The target is an anti-anti-sigma factor from Intrasporangiaceae, or possibly one domain of it. Its site consists of helices and adjoining loops, where small and aliphatic side chains lie among several arginines.

Target sequence: MAQWGGGLVTMTVHERDDGAVVRLGGRLDRRSAADVRAAVGDLLLEAGRPVLLDLEETVIGDSTALGLLVELRRRAQRHGTEVRVVAADDRTVRLLLRARLGALLAAPLRSPRAAERAALDDPALAGTA

Starting sequence of the 63-residue minibinder: PPDFDELEGSEVDDLIRELKGKEVTKDDIVRLYLAAYRETKDPELAIATTEFVLEKFFGIVLN

Structure prediction before any mutation:
Amino acid sequence: MAQWGGGLVTMTVHERDDGAVVRLGGRLDRRSAADVRAAVGDLLLEAGRPVLLDLEETVIGDSTALGLLVELRRRAQRHGTEVRVVAADDRTVRLLLRARLGALLAAPLRSPRAAERAALDDPALAGTA
Amino acid sequence: PPDFDELEGSEVDDLIRELKGKEVTKDDIVRLYLAAYRETKDPELAIATTEFVLEKFFGIVLN
């Protein structure tokens, strides 16, 4: 049985045609980061395929969590593959962009509600529906 | 934007706050690495965290 920091982060893995989707649930921070690095690293080595991070239920908790994402990308590059974020909530997307980690974000990203963001950004045009 | 202020609770984040607005010395870089290492016991993670912090918060790129 895999252990994830006493319930700090949960991890599930399922396969897609373009890589292994790793869904992280909970708080990613200094307490969980090393365990997540080890688990994702094993997936990178075993499969030799991209890892696709689903962070929609993940809270980025500290700078160590951001360091983890940097290290995972470096590790994937060393092994001739990649790590991408394929889903994230608006807070996480904004944090990654401001941290200059936008290269991690898949294009297209399954981000929450581009249409809802457009409505919020232009309430007068949206007719305040 | 205050989102980076939400990153707290670690020795690394405490050091970032201590060093904001100051010139970062080589001793401070060692302090960042050791803080990241103590919290994770993972040298690759500690290096990546230190380099990320230096670049993002202090504009320092290590080669």

All structures and effects described here come from computation, not experiment. Each step makes substitutions in the best binder so far, termed the parent sequence, which is kept unless the variant improves on it.

Introducing Asp13Gln into the binder's first helix greatly decreases its predicted affinity. Aspartate forms hydrogen bonds to both the side chain and backbone of target Ser63, whereas glutamine loses the backbone bond. The short side chain probably fits this spot better, despite lying near the like charge of target Asp62.

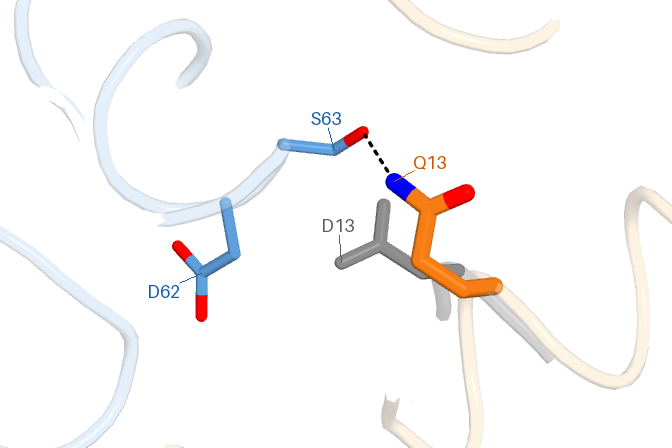
Asp13Gln beside target Asp62 and Ser63, with the old side chain in gray, the new one in orange and target residues in blue. Only one of the repeated predictions is pictured each time, with dashes for its possible hydrogen bonds; the description keeps to bonds found in a majority of the models.

Assuming the binder acquires Glu6Asp + Glu51Lys, the modelled complex is less stable. Asp6, in the N-terminal loop, preserves the salt bridge to target Arg91, but Lys51, in the third helix, gives up the one to target Arg74. Placing a positive charge near that arginine is the likelier cause.

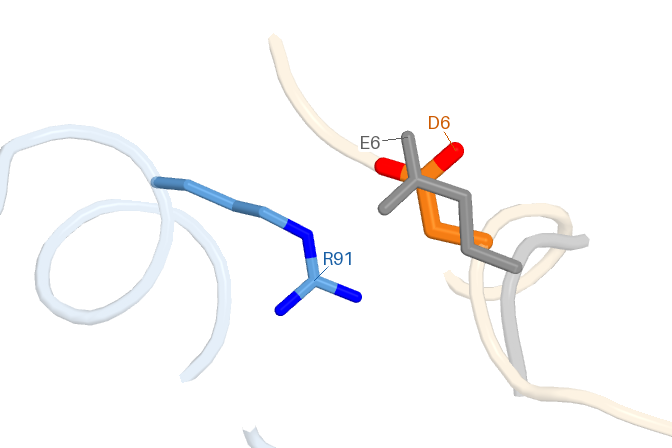
Glu6Asp beside target Arg91.

The predicted effect of Asp42Glu + Glu51Ile is to weaken binding. Glu42, in the loop before the third helix, still pairs with target Arg37 but no longer rests against target Ala34. Ile51 cannot bridge to target Arg74, a loss shared with the previous step that suggests this charge pair is useful.

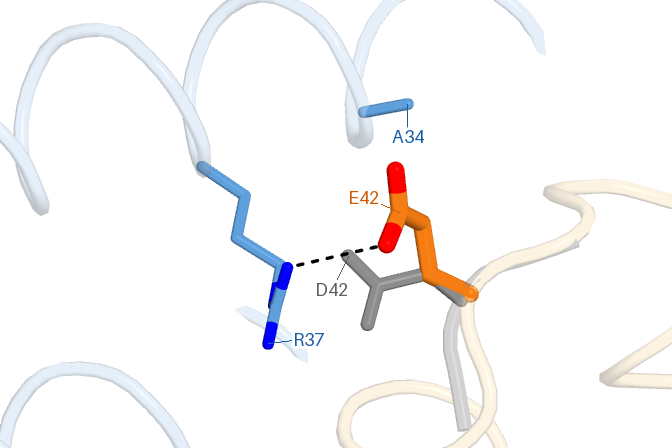
Asp42Glu beside target Ala34 and Arg37.

With Phe4Leu + Leu45Ile, predicted binding comes out much stronger, and this variant becomes the parent sequence. Leu4 keeps the phenylalanine's contacts with target Leu95, Arg98 and Ala99. Ile45 stays against target Ala33, Ala34 and Leu68 while trading Thr64 for Arg37, and binder Val12, Thr40 and Thr49 now meet target Thr64. The altered hydrophobic shapes may seat the binder better, though neither substitution can be credited separately.

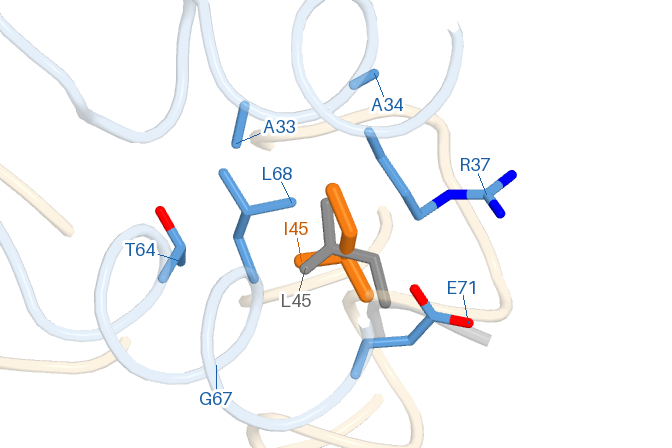
Leu45Ile among target Ala33, Ala34, Arg37, Thr64 and Leu68.

For Lys56Gln, the computed interaction is likely better than that of the parent sequence, so the substitution is carried forward. Both side chains lie against target Arg100, and neutral glutamine presumably avoids repulsion between two positive charges. The binder's N-terminal loop also gains backbone hydrogen bonds to target Arg91 and Arg98.

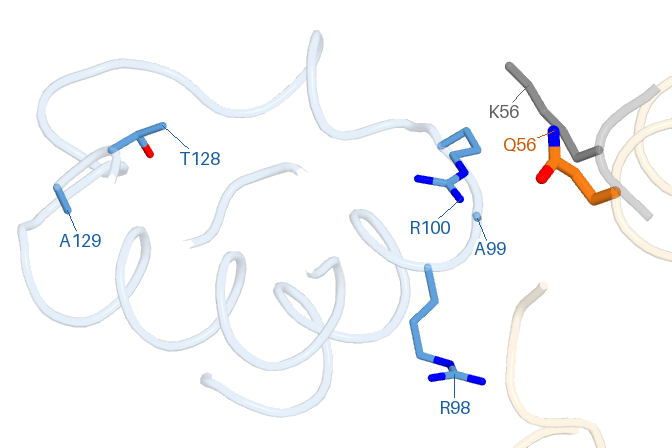
Lys56Gln beside target Arg98, Ala99 and Arg100.

Introducing Glu39Asp + Glu44Gln + Thr49Ile sharply lowers predicted affinity. Asp39, in the second helix, loses the salt bridge to target Arg30, and Gln44 largely withdraws from target Arg37 and Glu71. Ile49 makes firmer contact with target Thr64 and Gly67, yet binder Ile45 leaves target Ala33 and Ala34, so the extra bulk may disturb neighbouring packing.

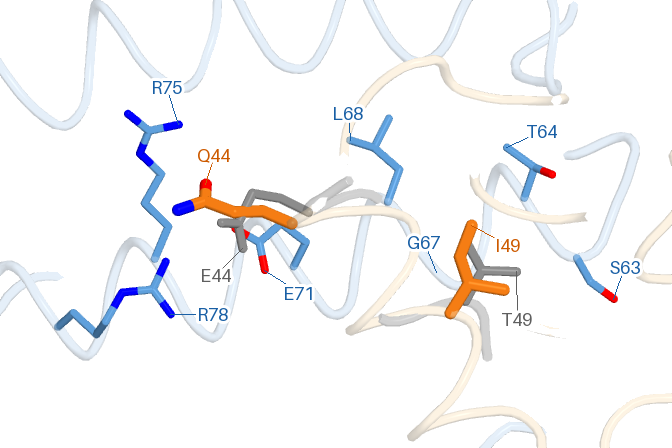
Thr49Ile and Glu44Gln near target Thr64, Gly67 and Glu71.

If the binder acquires Glu6Val + Asp42Gln, the modelled complex is about as stable as before, and neither is retained. Salt bridges to target Arg91, Arg94 and Arg37 disappear. However, Val6 keeps the backbone hydrogen bond to target Arg91 and binder Glu44 takes over the pairing with target Arg37, which may compensate.

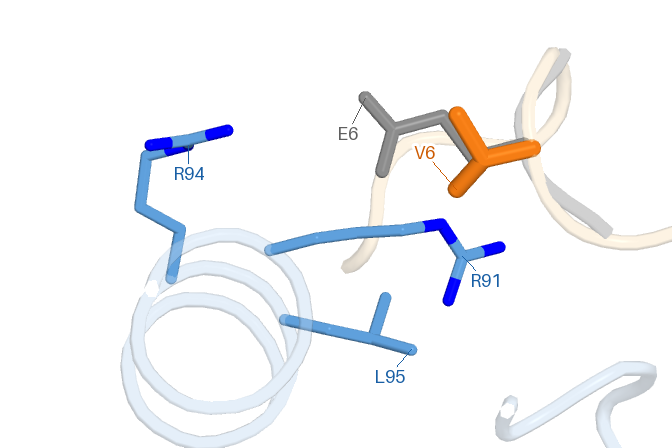
Glu6Val beside target Arg91, Arg94 and Leu95.

What Glu8Asp does to predicted binding is leave it essentially as it is, and the parent sequence stands. This loop residue exchanges a backbone hydrogen bond to target Arg27 for a salt bridge, an apparently even trade, while keeping its backbone pairing with target Gly61.

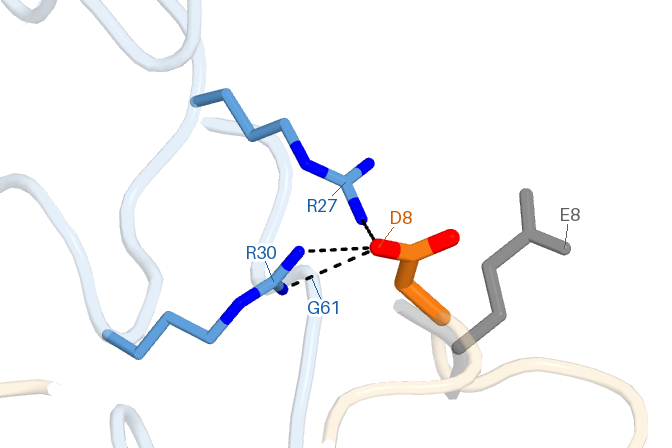
Glu8Asp near target Arg27, Arg30 and Gly61.

With Leu7Phe + Glu8Asp + Pro43Lys, computed binding is stronger, and all three enter the parent sequence. Leu7 rests only on target Asp62, whereas Phe7 spreads across Ile60, Gly61, Asp62, Leu66 and Leu95. Asp8 bridges to target Arg27 and Arg30, and position 43 has no lasting contact before or after. Since Glu8Asp alone is neutral, the ring's coverage of a hydrophobic patch is the most plausible explanation, although it is not isolated.

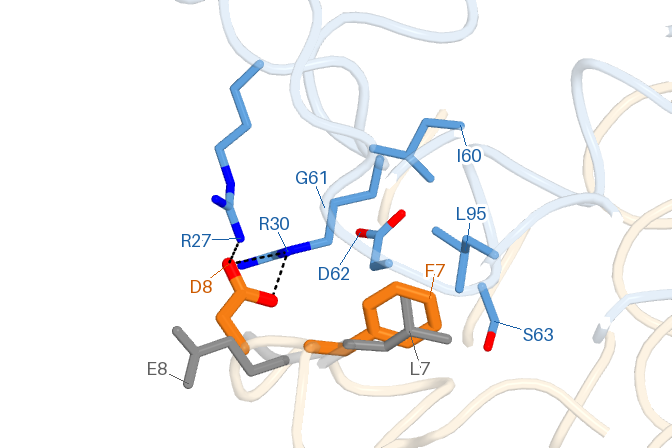
Leu7Phe and Glu8Asp near target Arg27, Arg30, Ile60, Asp62 and Leu95.

For Asp8Leu + Asp13Asn + Glu39Asp, the predicted interaction is likely worse than that of the parent sequence. Asn13 keeps both hydrogen bonds to target Ser63, and Asp39 here retains the bridge to target Arg30. The clearest loss is at Leu8, which only grazes target Arg27 and cannot pair with either arginine, suggesting that an acid suits this position.

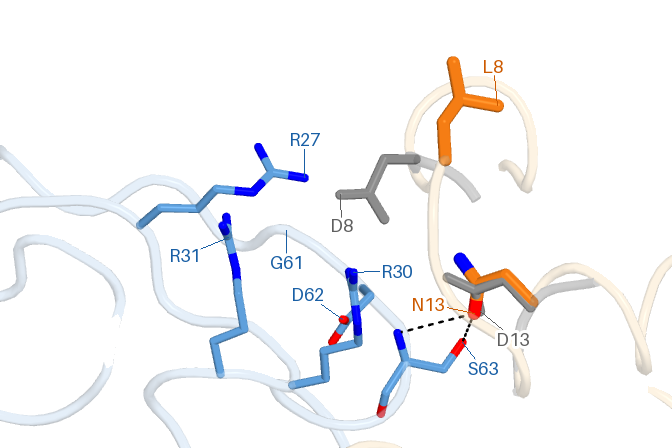
Asp8Leu and Asp13Asn near target Arg27, Arg30, Asp62 and Ser63.

Introducing Phe7Leu + Glu39Gln + Gln56Lys causes a large fall in predicted affinity. Leu7 covers only target Asp62 and Leu95, Gln39 cannot form the salt bridge to target Arg30, and Lys56 returns a positive charge to the vicinity of target Arg100. Each could contribute, and the last reverses an earlier gain.

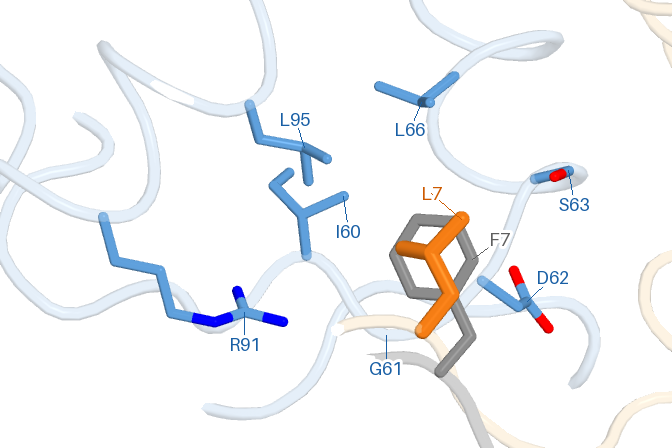
Phe7Leu near target Ile60, Asp62, Leu66 and Leu95.

Assuming the binder acquires Glu6His + Phe7His + Glu39Leu, the modelled complex is far less stable. Neither histidine holds a persistent contact, so the links to target Arg91 and the patch around target Ile60 are lost. Leu39 touches target Arg30 without pairing with its charge. A smaller, polar ring seems a poor replacement for phenylalanine.

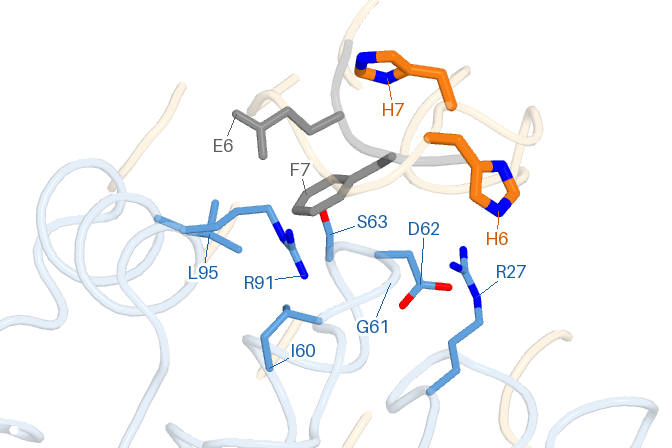
Phe7His and Glu6His near target Ile60, Asp62, Arg91 and Leu95.

The expected effect of Pro2Gln + Glu6Tyr + Glu39Tyr is weaker binding. Gln2 abandons the proline's packing against target Leu66 and Ala99, Tyr6 leaves target Arg91, and Tyr39 keeps only nonionic contact with target Arg30. Binder Asp8 also loses its salt bridges, consistent with a general loosening of the N-terminal loop.

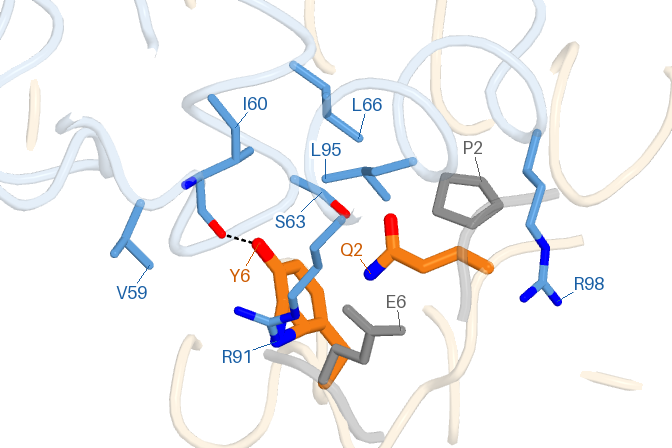
Pro2Gln and Glu6Tyr near target Leu66, Arg91, Leu95 and Arg98.

With Val53Ile + Gln56Glu, predicted binding is about equal to that of the parent sequence, which is kept. Ile53 reaches target Ser63 more fully, and both Glu56 and binder Glu55 bridge to target Arg100, while binder Ser10 and Asp13 lose packing against target Asp62. Removing the positive charge at position 56 may matter more than adding a negative one.

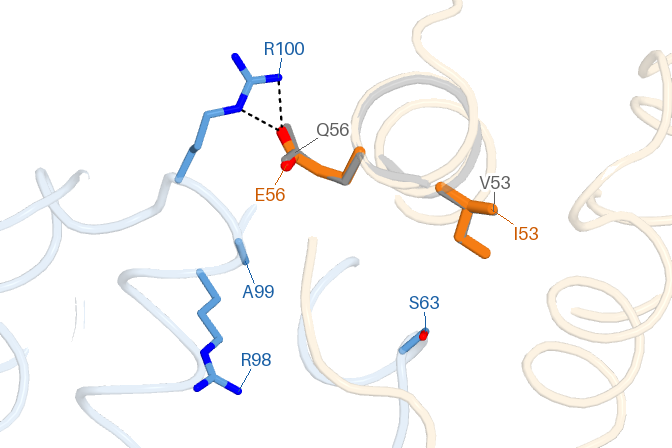
Gln56Glu and Val53Ile near target Ser63 and Arg100.

For Glu6Asp + Asp42Tyr, the computed interaction is likely poorer. Both positions lose their salt bridges, to target Arg91 and Arg37 respectively, although Tyr42 still lies against target Ala34 and Arg37 and binder Glu44 picks up the latter. Similar losses are tolerated with Glu6Val + Asp42Gln, so charge pairing alone does not explain the result; the tyrosine's bulk may contribute.

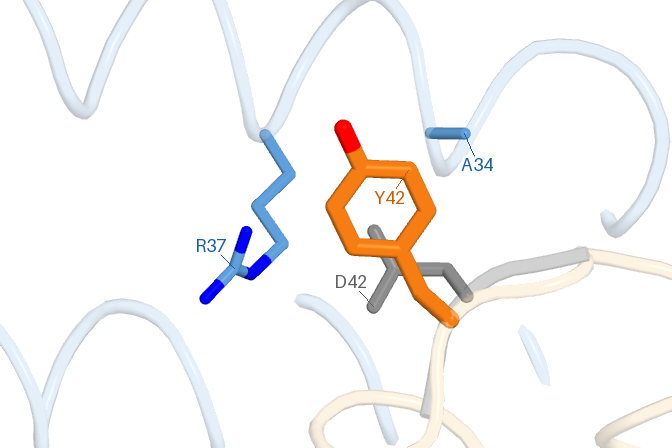
Asp42Tyr beside target Ala34 and Arg37.

Introducing Asp3Ile + Ile45Trp + Phe52Ile greatly reduces predicted affinity. Ile3 gains contact with target Leu95 and Arg98, Trp45 extends to target Thr64 and Gly67, and Ile52 keeps the phenylalanine's partners, target Leu66, Val70 and Ala99. These contacts do not account for the decline. Tryptophan may be too large or isoleucine at 52 too small, and binder Pro2 and Glu6 both lose contacts.

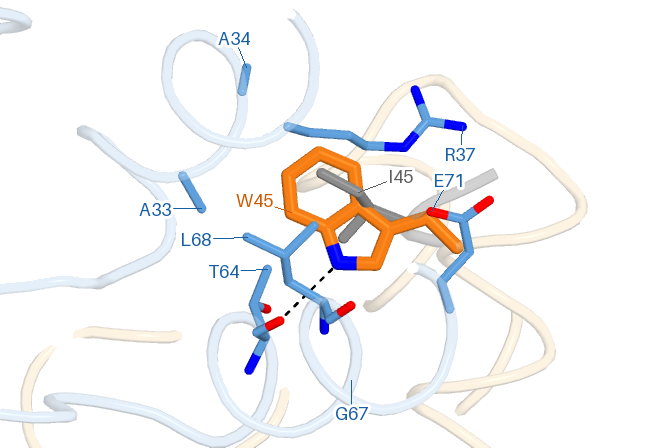
Ile45Trp among target Ala33, Ala34, Arg37, Thr64, Gly67 and Leu68.

If the binder acquires Phe57Ile, the modelled complex becomes less stable. The phenylalanine only brushes target Ser63, and isoleucine has no consistent partner. The effect is probably indirect: the ring may support the binder's own fold, as binder Pro2, Glu6 and Asp8 each lose a contact when it is replaced.

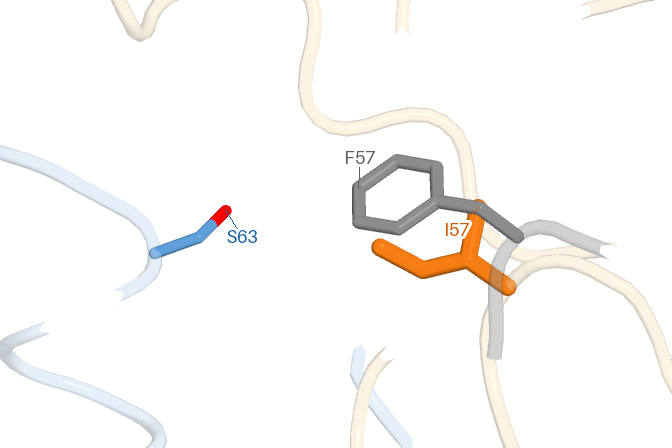
Phe57Ile near target Ser63.

What Glu6Leu does to predicted binding is leave it roughly unchanged, and it is not adopted. The salt bridge to target Arg91 goes, but the backbone hydrogen bond remains, as it does with valine. This single substitution indicates that the charge at position 6 is dispensable.

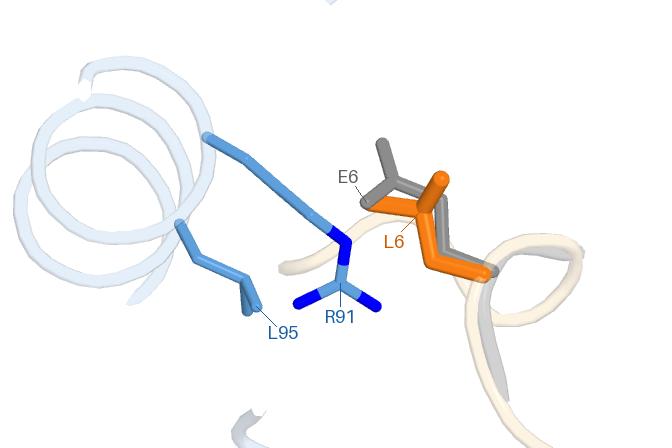
Glu6Leu beside target Arg91 and Leu95.

With Pro1Glu + Asp42Tyr + Ala48Leu, predicted binding comes out much weaker. Glu1 keeps backbone bonding to target Arg98, while Tyr42 loses target Arg37. Leu48 meets target Glu71 just as alanine does, but binder Glu44, Ile45 and Gln56 part from target Glu71, Leu68 and Arg100 respectively. The larger side chains may wedge the third helix away from the site.

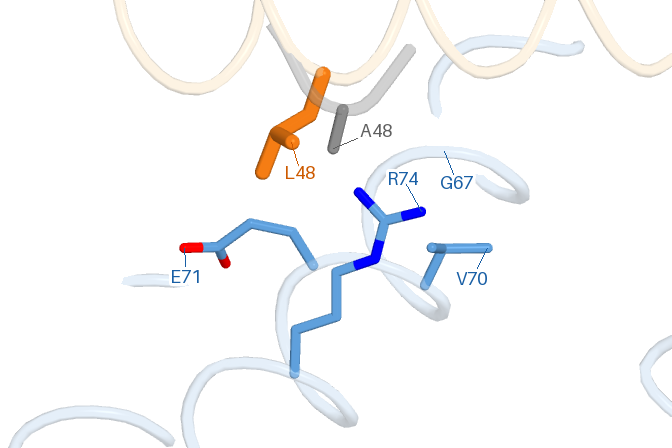
Ala48Leu near target Gly67, Val70, Glu71 and Arg74.

The best design overall carries Phe4Leu + Leu7Phe + Glu8Asp + Pro43Lys + Leu45Ile + Lys56Gln. It is predicted to bind far better than the starting design, with a confidently modelled interface.

Final sequence: PPDLDEFDGSEVDDLIRELKGKEVTKDDIVRLYLAAYRETKDKEIAIATTEFVLEQFFGIVLN

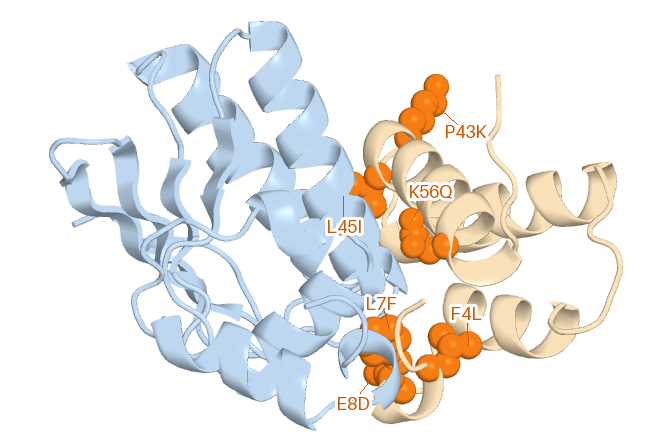
The final complex, with the target in pale blue, the binder in pale orange and side chains that differ from the start as orange spheres.

Taken together, the predictions favor well-fitted hydrophobic contacts bordered by acids that face the target's arginines. In the binder's N-terminal loop, Phe7 covers the patch formed by target Ile60, Leu66 and Leu95, and Pro2 rests on target Leu66 and Ala99. In the third helix, Ile45 lies against target Ala33, Ala34 and Leu68, a small Ala48 faces target Glu71, and Phe52 covers target Leu66, Val70 and Ala99. The favored polar arrangement has a short hydrogen-bonding side chain at position 13 for target Ser63, and acids at position 8 for target Arg27 and Arg30, at 39 for Arg30 and at 51 for Arg74. Position 56 prefers a neutral or acidic residue beside target Arg100, whereas the charges at 6 and 42 appear replaceable.

Single substitutions argue against glutamine at 13, lysine at 56 and isoleucine in place of Phe57. With less certainty, since they appear only in combinations, the predictions also disfavor polar rings at 6 and 7, added bulk at 42, 45, 48 and 49, and any replacement of Glu39 or Glu51.